Nanobody edits against ribosomal protein bS6

The target was bacterial bS6, a protein of the small ribosomal subunit. The site was a face of its beta sheet, with the adjoining loops. Structures and outcomes here were all model predictions, and experiments might show different effects on binding.

Target sequence: MRKPYEMVFILRPDLDEAQVRAAVERVTARIVERGGEVRSTEPWGKRRLAYPIRKHREGYYVLVRFDLDGQRVQDLKSAVALHEEVIRFLVCEAVPVQAPEAPAPVAAEAVPAGGGEAGC

Starting nanobody, numbered sequentially along the chain: QVQLVESGGGLVQAGGSLRLSCAASGRTLDNYTVGWFRQAPGKEREIVGAILIFVDRTYYADSVRGRVTISRDYAQNTVYLQMNSLKPEDTAVYYCAAGRFLPSRPRLRPSLYNYWGQGTQVTVSS

Co-folded model of the target and the binder:
């Protein structure tokens, strides 16, 4: 059964713009190859890393929203881990829409991040 | 399993500052969202702010915006809540909580967090 997922992956900071685009296409192809469907790809640009990775202090962040059979998710992770251009990634099932309830305080969800992140 | 322990609470004068710590054990917080919540006497537990660790993105409730900062020390597997310009209405038990969900946006409701600390008391006197 297909389920919704999000992936954030981080590319090496030494790639030029064409190389970044090509890397995004290669990584997202791993989803399609496994019968998944890419819903959106959101490049967040070059950002400071939350932690240094392989001595890098920055990287290109990309958010991908996609659908995939949950049984194929571990296989996808294994394939993405083999990409040398990807220095770190995270795949999580998207949170389901909750049943109707009293409105939550909206402002706490949308407060801009400190530390100079783009408006994700 | 993740175990969370808050510390750094105490009594402080209005206008003062306090830094709370949330130390995690069992697993690294790298793939977690950590939320800080508080509960004043007679009130429901409410969000103070959250950090989406993988993407280093923070969110703050309007009632504390501009007065608090959430940060992380990855080497010590610890998340901090720095609170400045404290007011008597900030008096509450403060909790850290962790949930494993991807960071397109923070989650405000306590029920979405899987792991909770025991809480630390913060008292702001006038």
């Amino acid at each position: 059964m297909r389920k919704p997922y999000e992936m954030v992956f981080i590319l090496r900071p030494d790639l030029d713009e064409a190389q970044v685009r090509a890397a995004v296409e290669r990584v997202t192809a791993r989803i399609v190859e496994r019968g998944g469907e890419v819903r959106s790809t959101e490049p967040w640009g070059k950002r400071r890393l939350a932690y240094p990775i392989r001595k890098h202090r920055e990287g290109y962040y990309v958010l991908v929203r996609f659908d995939l059979d949950g049984q194929r998710v571990q296989d996808l992770k294994s394939a993405v881990a083999l990409h040398e251009e990807v220095i770190r990634f995270l795949v999580c099932e998207a949170v389901p829409v909750q049943a109707p309830e009293a409105p939550a305080p909206v402002a706490a969800e949308a407060v801009p991040a400190g530390g100079g992140e783009a408006g994700c | 399993q993740v175990q969370l322990v808050e510390s750094g609470g105490g009594l402080v004068q209005a206008g003062g500052s306090l830094r709370l710590s949330c130390a995690a054990s069992g697993r690294t917080l790298d793939n977690y969202t950590v939320g800080w919540f508080r509960q004043a006497p007679g009130k429901e537990r409410e969000i103070v702010g959250a950090i989406l660790i993988f993407v280093d993105r923070t969110y703050y409730a309007d009632s504390v915006r501009g007065r608090v900062t959430i940060s992380r020390d990855y080497a010590q597997n610890t998340v901090y809540l720095q609170m400045n310009s404290l007011k008597p209405e900030d008096t509450a038990v403060y909790y850290c909580a962790a949930g494993r969900f991807l960071p397109s946006r923070p989650r405000l409701r306590p029920s979405l967090y899987n792991y909770w600390g025991q809480g630390t008391q913060v008292t702001v006197s006038s």

In the starting design, which served as the first lead, CDR2 residues F54 and V55 sat on the sheet, and CDR3 residues L102 and S104 reached target E6. From CDR1, D30 formed a salt bridge with target R88 and N31 rested on target L90.

The first candidate, F54Q/T58Y in CDR2, scored below the starting design and was dropped. F54 had packed against target V8, I10, R88, F89 and L90, while T58 had no steady contact. The variant could not be placed with confidence. A polar amide probably suited that largely hydrophobic patch poorly, though the two edits were not separated.

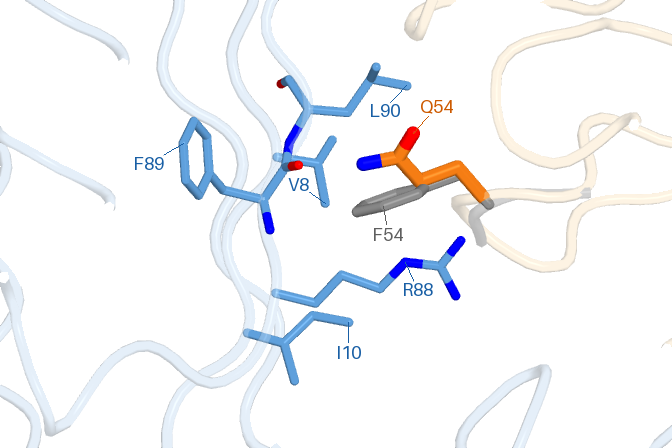
F54Q laid onto the earlier pose beside target V8, I10, R88, F89 and L90, with the old side chain gray, the new one orange and target residues blue. In every panel, a dashed line is a polar contact in that particular model; some don't hold up in repeat predictions, and the text doesn't count them.

R57M/P103L was predicted to be helpful and became the current lead. In CDR2, R57 had made no steady contact, whereas M57 packed against target W44, a natural partner for a flexible nonpolar chain. In CDR3, P103 had grazed W44, and L103 had no lasting partner. The pose shifted, bringing binder F101 and L112 onto target V95. Neither edit could be credited alone.

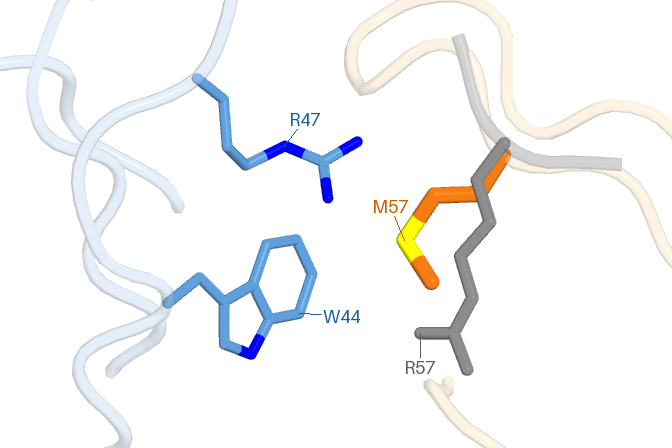
R57M near target W44 and R47, with the old binder laid onto the new pose.

P106R, in CDR3, was disfavored by the calculation and set aside. The proline had no steady contact, and the arginine packed on target V95, but the pose moved and binder F101 lost its hold on that same valine. The exchange may have been a poor one, or the proline may have helped shape the loop.

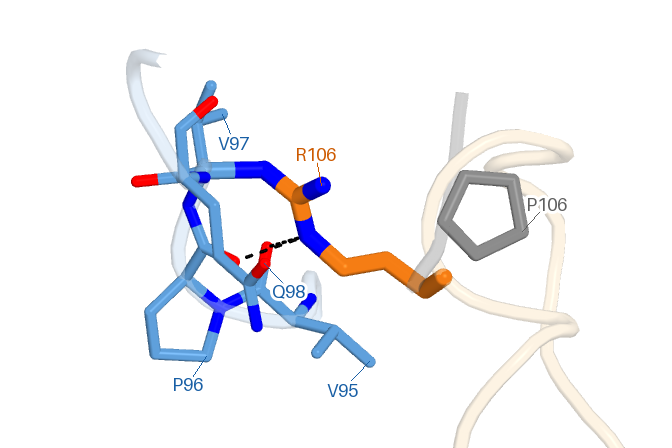
P106R near target V95, P96, V97 and Q98, with the old binder laid onto the new pose.

F54W/S104N scored far below the current lead. F54 had occupied the patch around target V8, I10 and L90, and in this lead S104 hydrogen-bonded to target R65. No reliable pose emerged for the variant. Both replacements were larger, so crowding at either position was plausible.

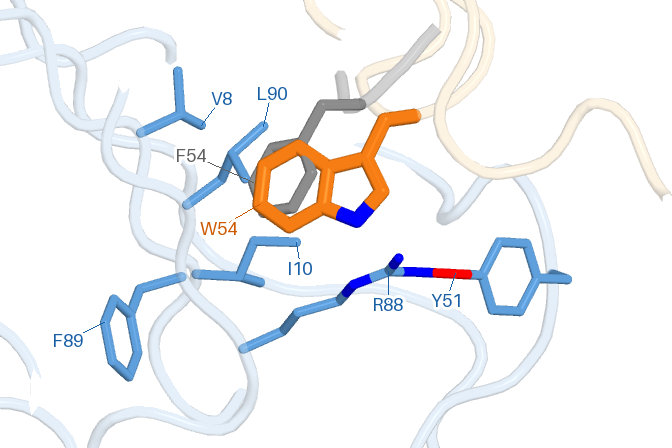
F54W with target V8, I10, Y51, R88, F89 and L90.

L103R was computed to be strongly unfavorable and was discarded. The leucine had no steady target contact, and the arginine variant had no dependable pose, so contacts did not explain the drop. A long, charged side chain may have disturbed the arrangement of CDR3.

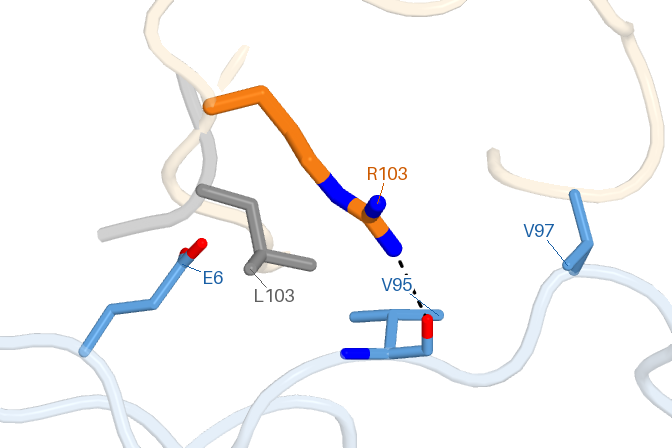
L103R with target E6, V95 and V97.

I53P/L102N was predicted to be very harmful. I53 in CDR2 had only brushed target A50, but L102 in CDR3 had packed against target E6, V8, L90 and C92. The variant's position on the target was uncertain. Asparagine would cover that mostly nonpolar surface poorly, and proline could have distorted the backbone next to binder F54.

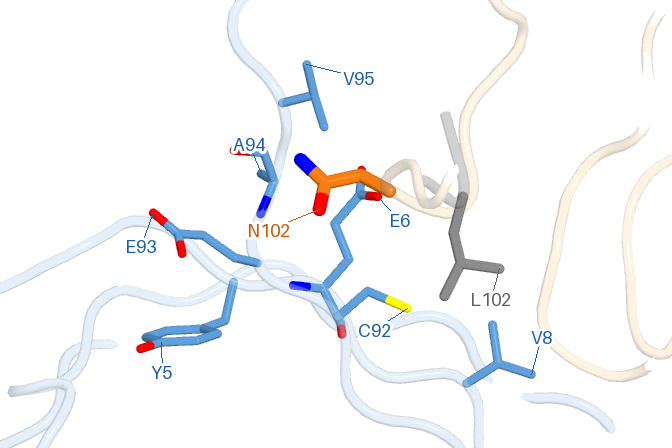
L102N laid onto the earlier pose, with target residues including E6, V8 and C92.

The calculation disfavored F54I, so the phenylalanine stayed. Its ring had spanned target V8, I10, R88, F89 and L90, and no trustworthy pose was found with isoleucine. This single edit suggested that hydrophobicity was not enough. Together with the glutamine and tryptophan candidates, it pointed to a preference for a flat ring of phenylalanine's size.

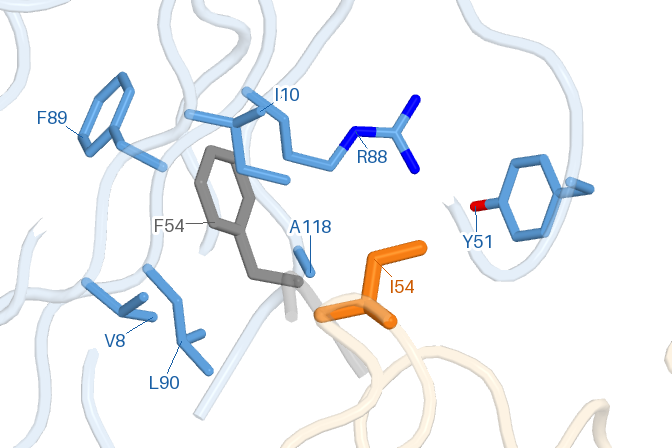
F54I with target residues including V8, I10, R88, F89 and L90.

V55L/R109S scored below the current lead. V55 had packed on target V8, W44 and Y61, with a backbone hydrogen bond to target R47. R109 in CDR3 had lain against target Q98 and hydrogen-bonded to the backbone of target A99. The variant did not settle convincingly. Leucine may have overfilled the valine's space, or serine may have been too short to replace the arginine's contacts.

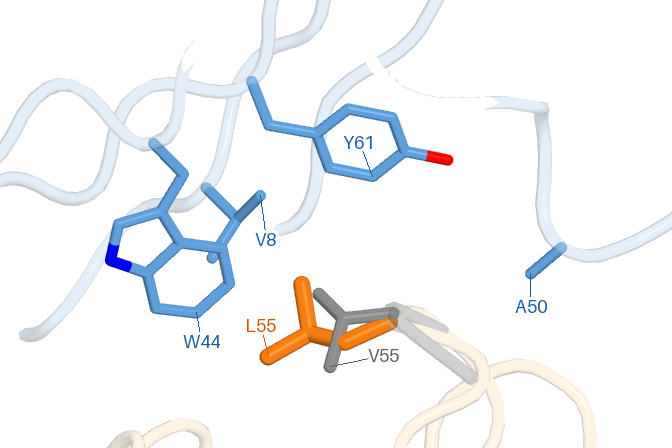
V55L laid onto the earlier pose, with target V8, W44, A50 and Y61.

F101I/L103Q, both in CDR3, was strongly disfavored by the calculation. F101 had rested on target V95, while L103 had no steady partner, and the new contacts could not be assigned reliably. As with L103R, a polar residue at 103 accompanied a large drop, although losing the ring at 101 could also have mattered.

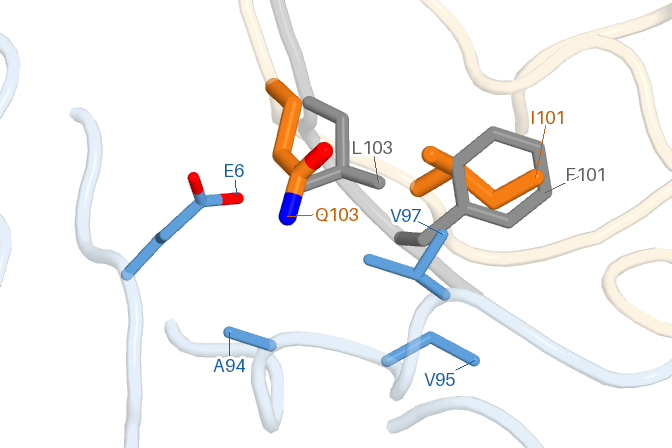
L103Q and F101I with target E6, A94, V95 and V97.

S111R, in CDR3, was predicted to be harmless but no improvement, and was not kept. The serine had hydrogen-bonded to target E101, whereas the arginine made no steady contact. In the shifted pose, the backbone of binder L103 gained a hydrogen bond to target E6. The serine's bond was apparently dispensable, or else offset by that gain.

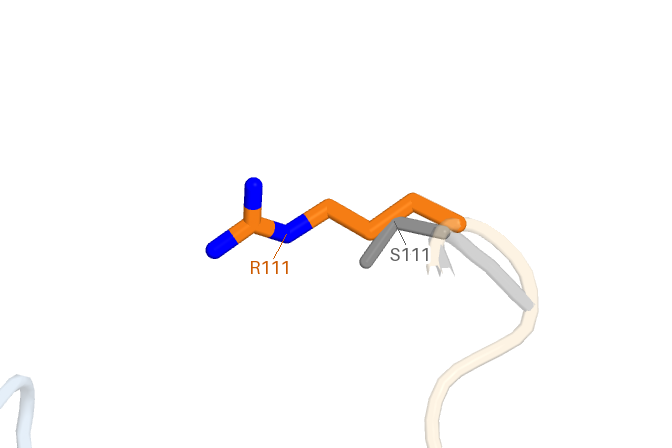
S111R with the old binder laid onto the new pose and no target residue close enough to draw.

D56Y/L102K was computed to be highly unfavorable. D56 in CDR2 had packed on target A50, and L102 on target E6, V8, L90 and C92. No pose was well supported afterward. Lysine, like asparagine earlier, probably fitted the leucine's nonpolar surroundings badly despite the nearby glutamate, but the bulky tyrosine may have shared the blame.

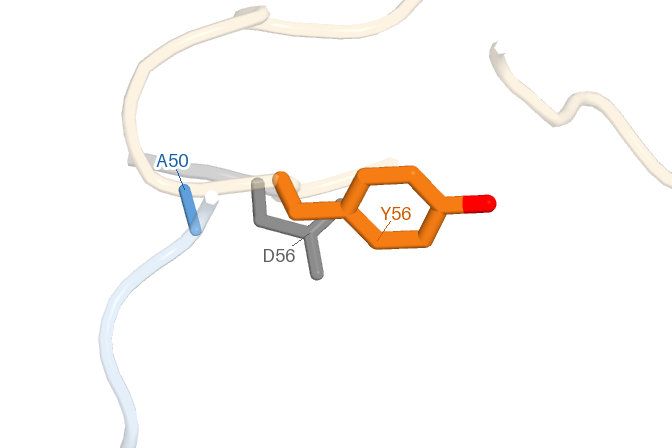
D56Y laid onto the earlier pose, beside target A50.

L108R, in CDR3, scored above the current lead and replaced it. Neither leucine nor arginine touched the target steadily, so contacts at this position did not explain the gain. The pose shifted and binder L103 came to pack on target W44, which suggested an indirect effect through the loop.

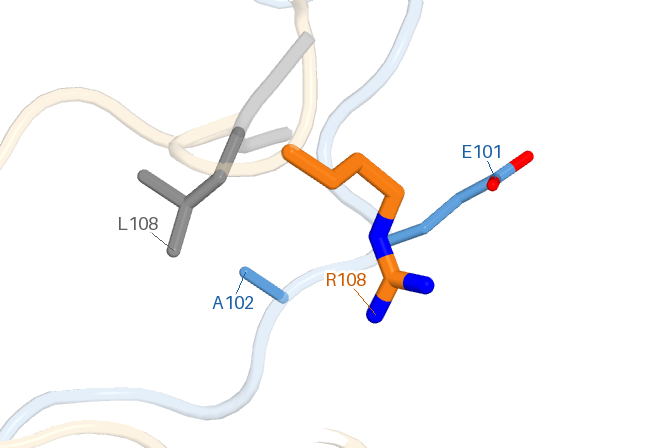
L108R near target E101 and A102, with the old binder laid onto the new pose.

M57W/F101L was predicted to be very harmful and went no further. M57 had packed on target W44, while F101 by then only skimmed target C92. The variant lacked a credible pose. A rigid indole may have fitted beside W44 less easily than methionine, or F101 may have supported the shape of CDR3.

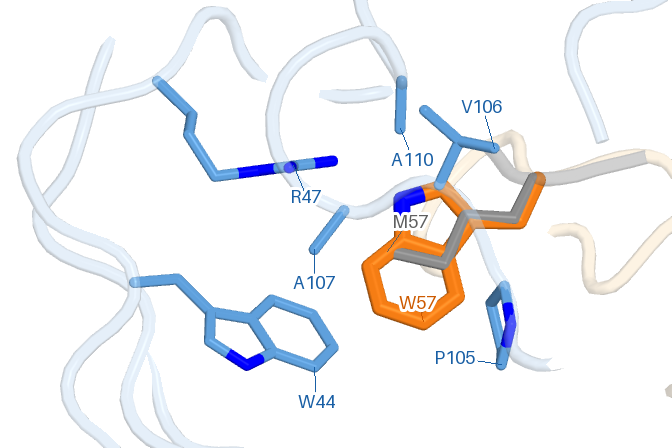
M57W laid onto the earlier pose, with target residues including W44 and R47.

S104D scored far below the current lead, and the serine was retained. It had hydrogen-bonded to target E6 and packed on target V95. Aspartate instead put a negative charge close to E6, so repulsion was a likely cause. The pose moved, separating binder Y74 from target Y51 and binder L102 from target L90.

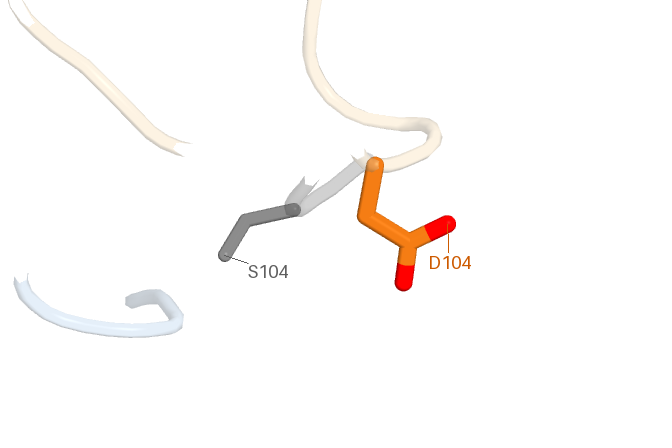
S104D with the old binder laid onto the new pose and no target residue close enough to draw.

R105W, in CDR3, was computed to be favorable and was adopted. The arginine had made only glancing contact with target V95. Tryptophan packed on target A94 and V95 and hydrogen-bonded to the backbone of target E93. A broad ring carrying a hydrogen-bond donor seemed to suit this stretch, outweighing the loss of binder L112's contact with V95 as the pose shifted.

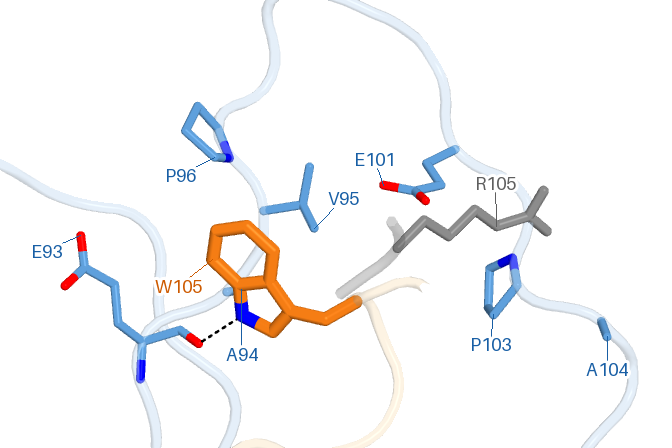
R105W with target residues including E93, A94, V95 and P96.

The best design overall carried R57M/P103L/R105W/L108R. It scored far above the start, and its predicted interface was moderately confident.

Final nanobody: QVQLVESGGGLVQAGGSLRLSCAASGRTLDNYTVGWFRQAPGKEREIVGAILIFVDMTYYADSVRGRVTISRDYAQNTVYLQMNSLKPEDTAVYYCAAGRFLLSWPRRRPSLYNYWGQGTQVTVSS

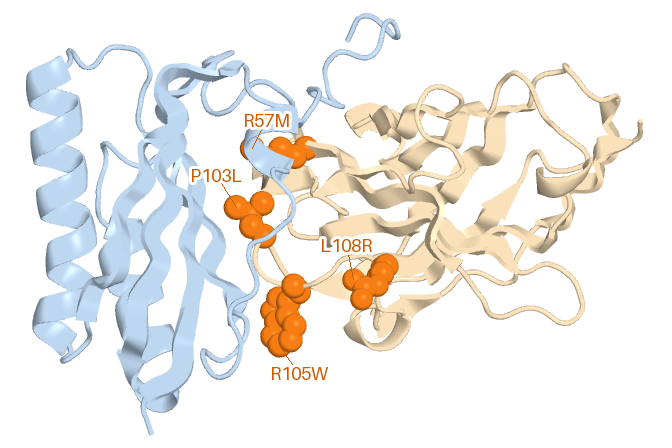
The final complex, with the target pale blue, the binder pale orange and side chains that differ from the start shown as orange spheres.

The predictions favored a binder that covered the sheet with well-fitted nonpolar side chains. That meant phenylalanine at 54 over target V8, I10, F89 and L90, valine at 55 against target V8 and W44, and leucine at 102 on target L90 and C92. Methionine at 57 and leucine at 103 both met target W44. Around this core, binder D30, N31 and Y74 engaged target Y51 and R88 between them, though they were never varied.

In CDR3, the calculation also favored a small, neutral hydrogen-bonding residue at 104 facing target E6, tryptophan at 105 along target E93 to V95, and arginine at 108 without a direct partner. The clearest things to avoid were a negative charge at 104, isoleucine at 54 and arginine at 103 or 106. Polar residues at 54 or 102 and larger ones at 54, 55 or 57 also fared poorly, but only in paired edits, so those warnings were less certain.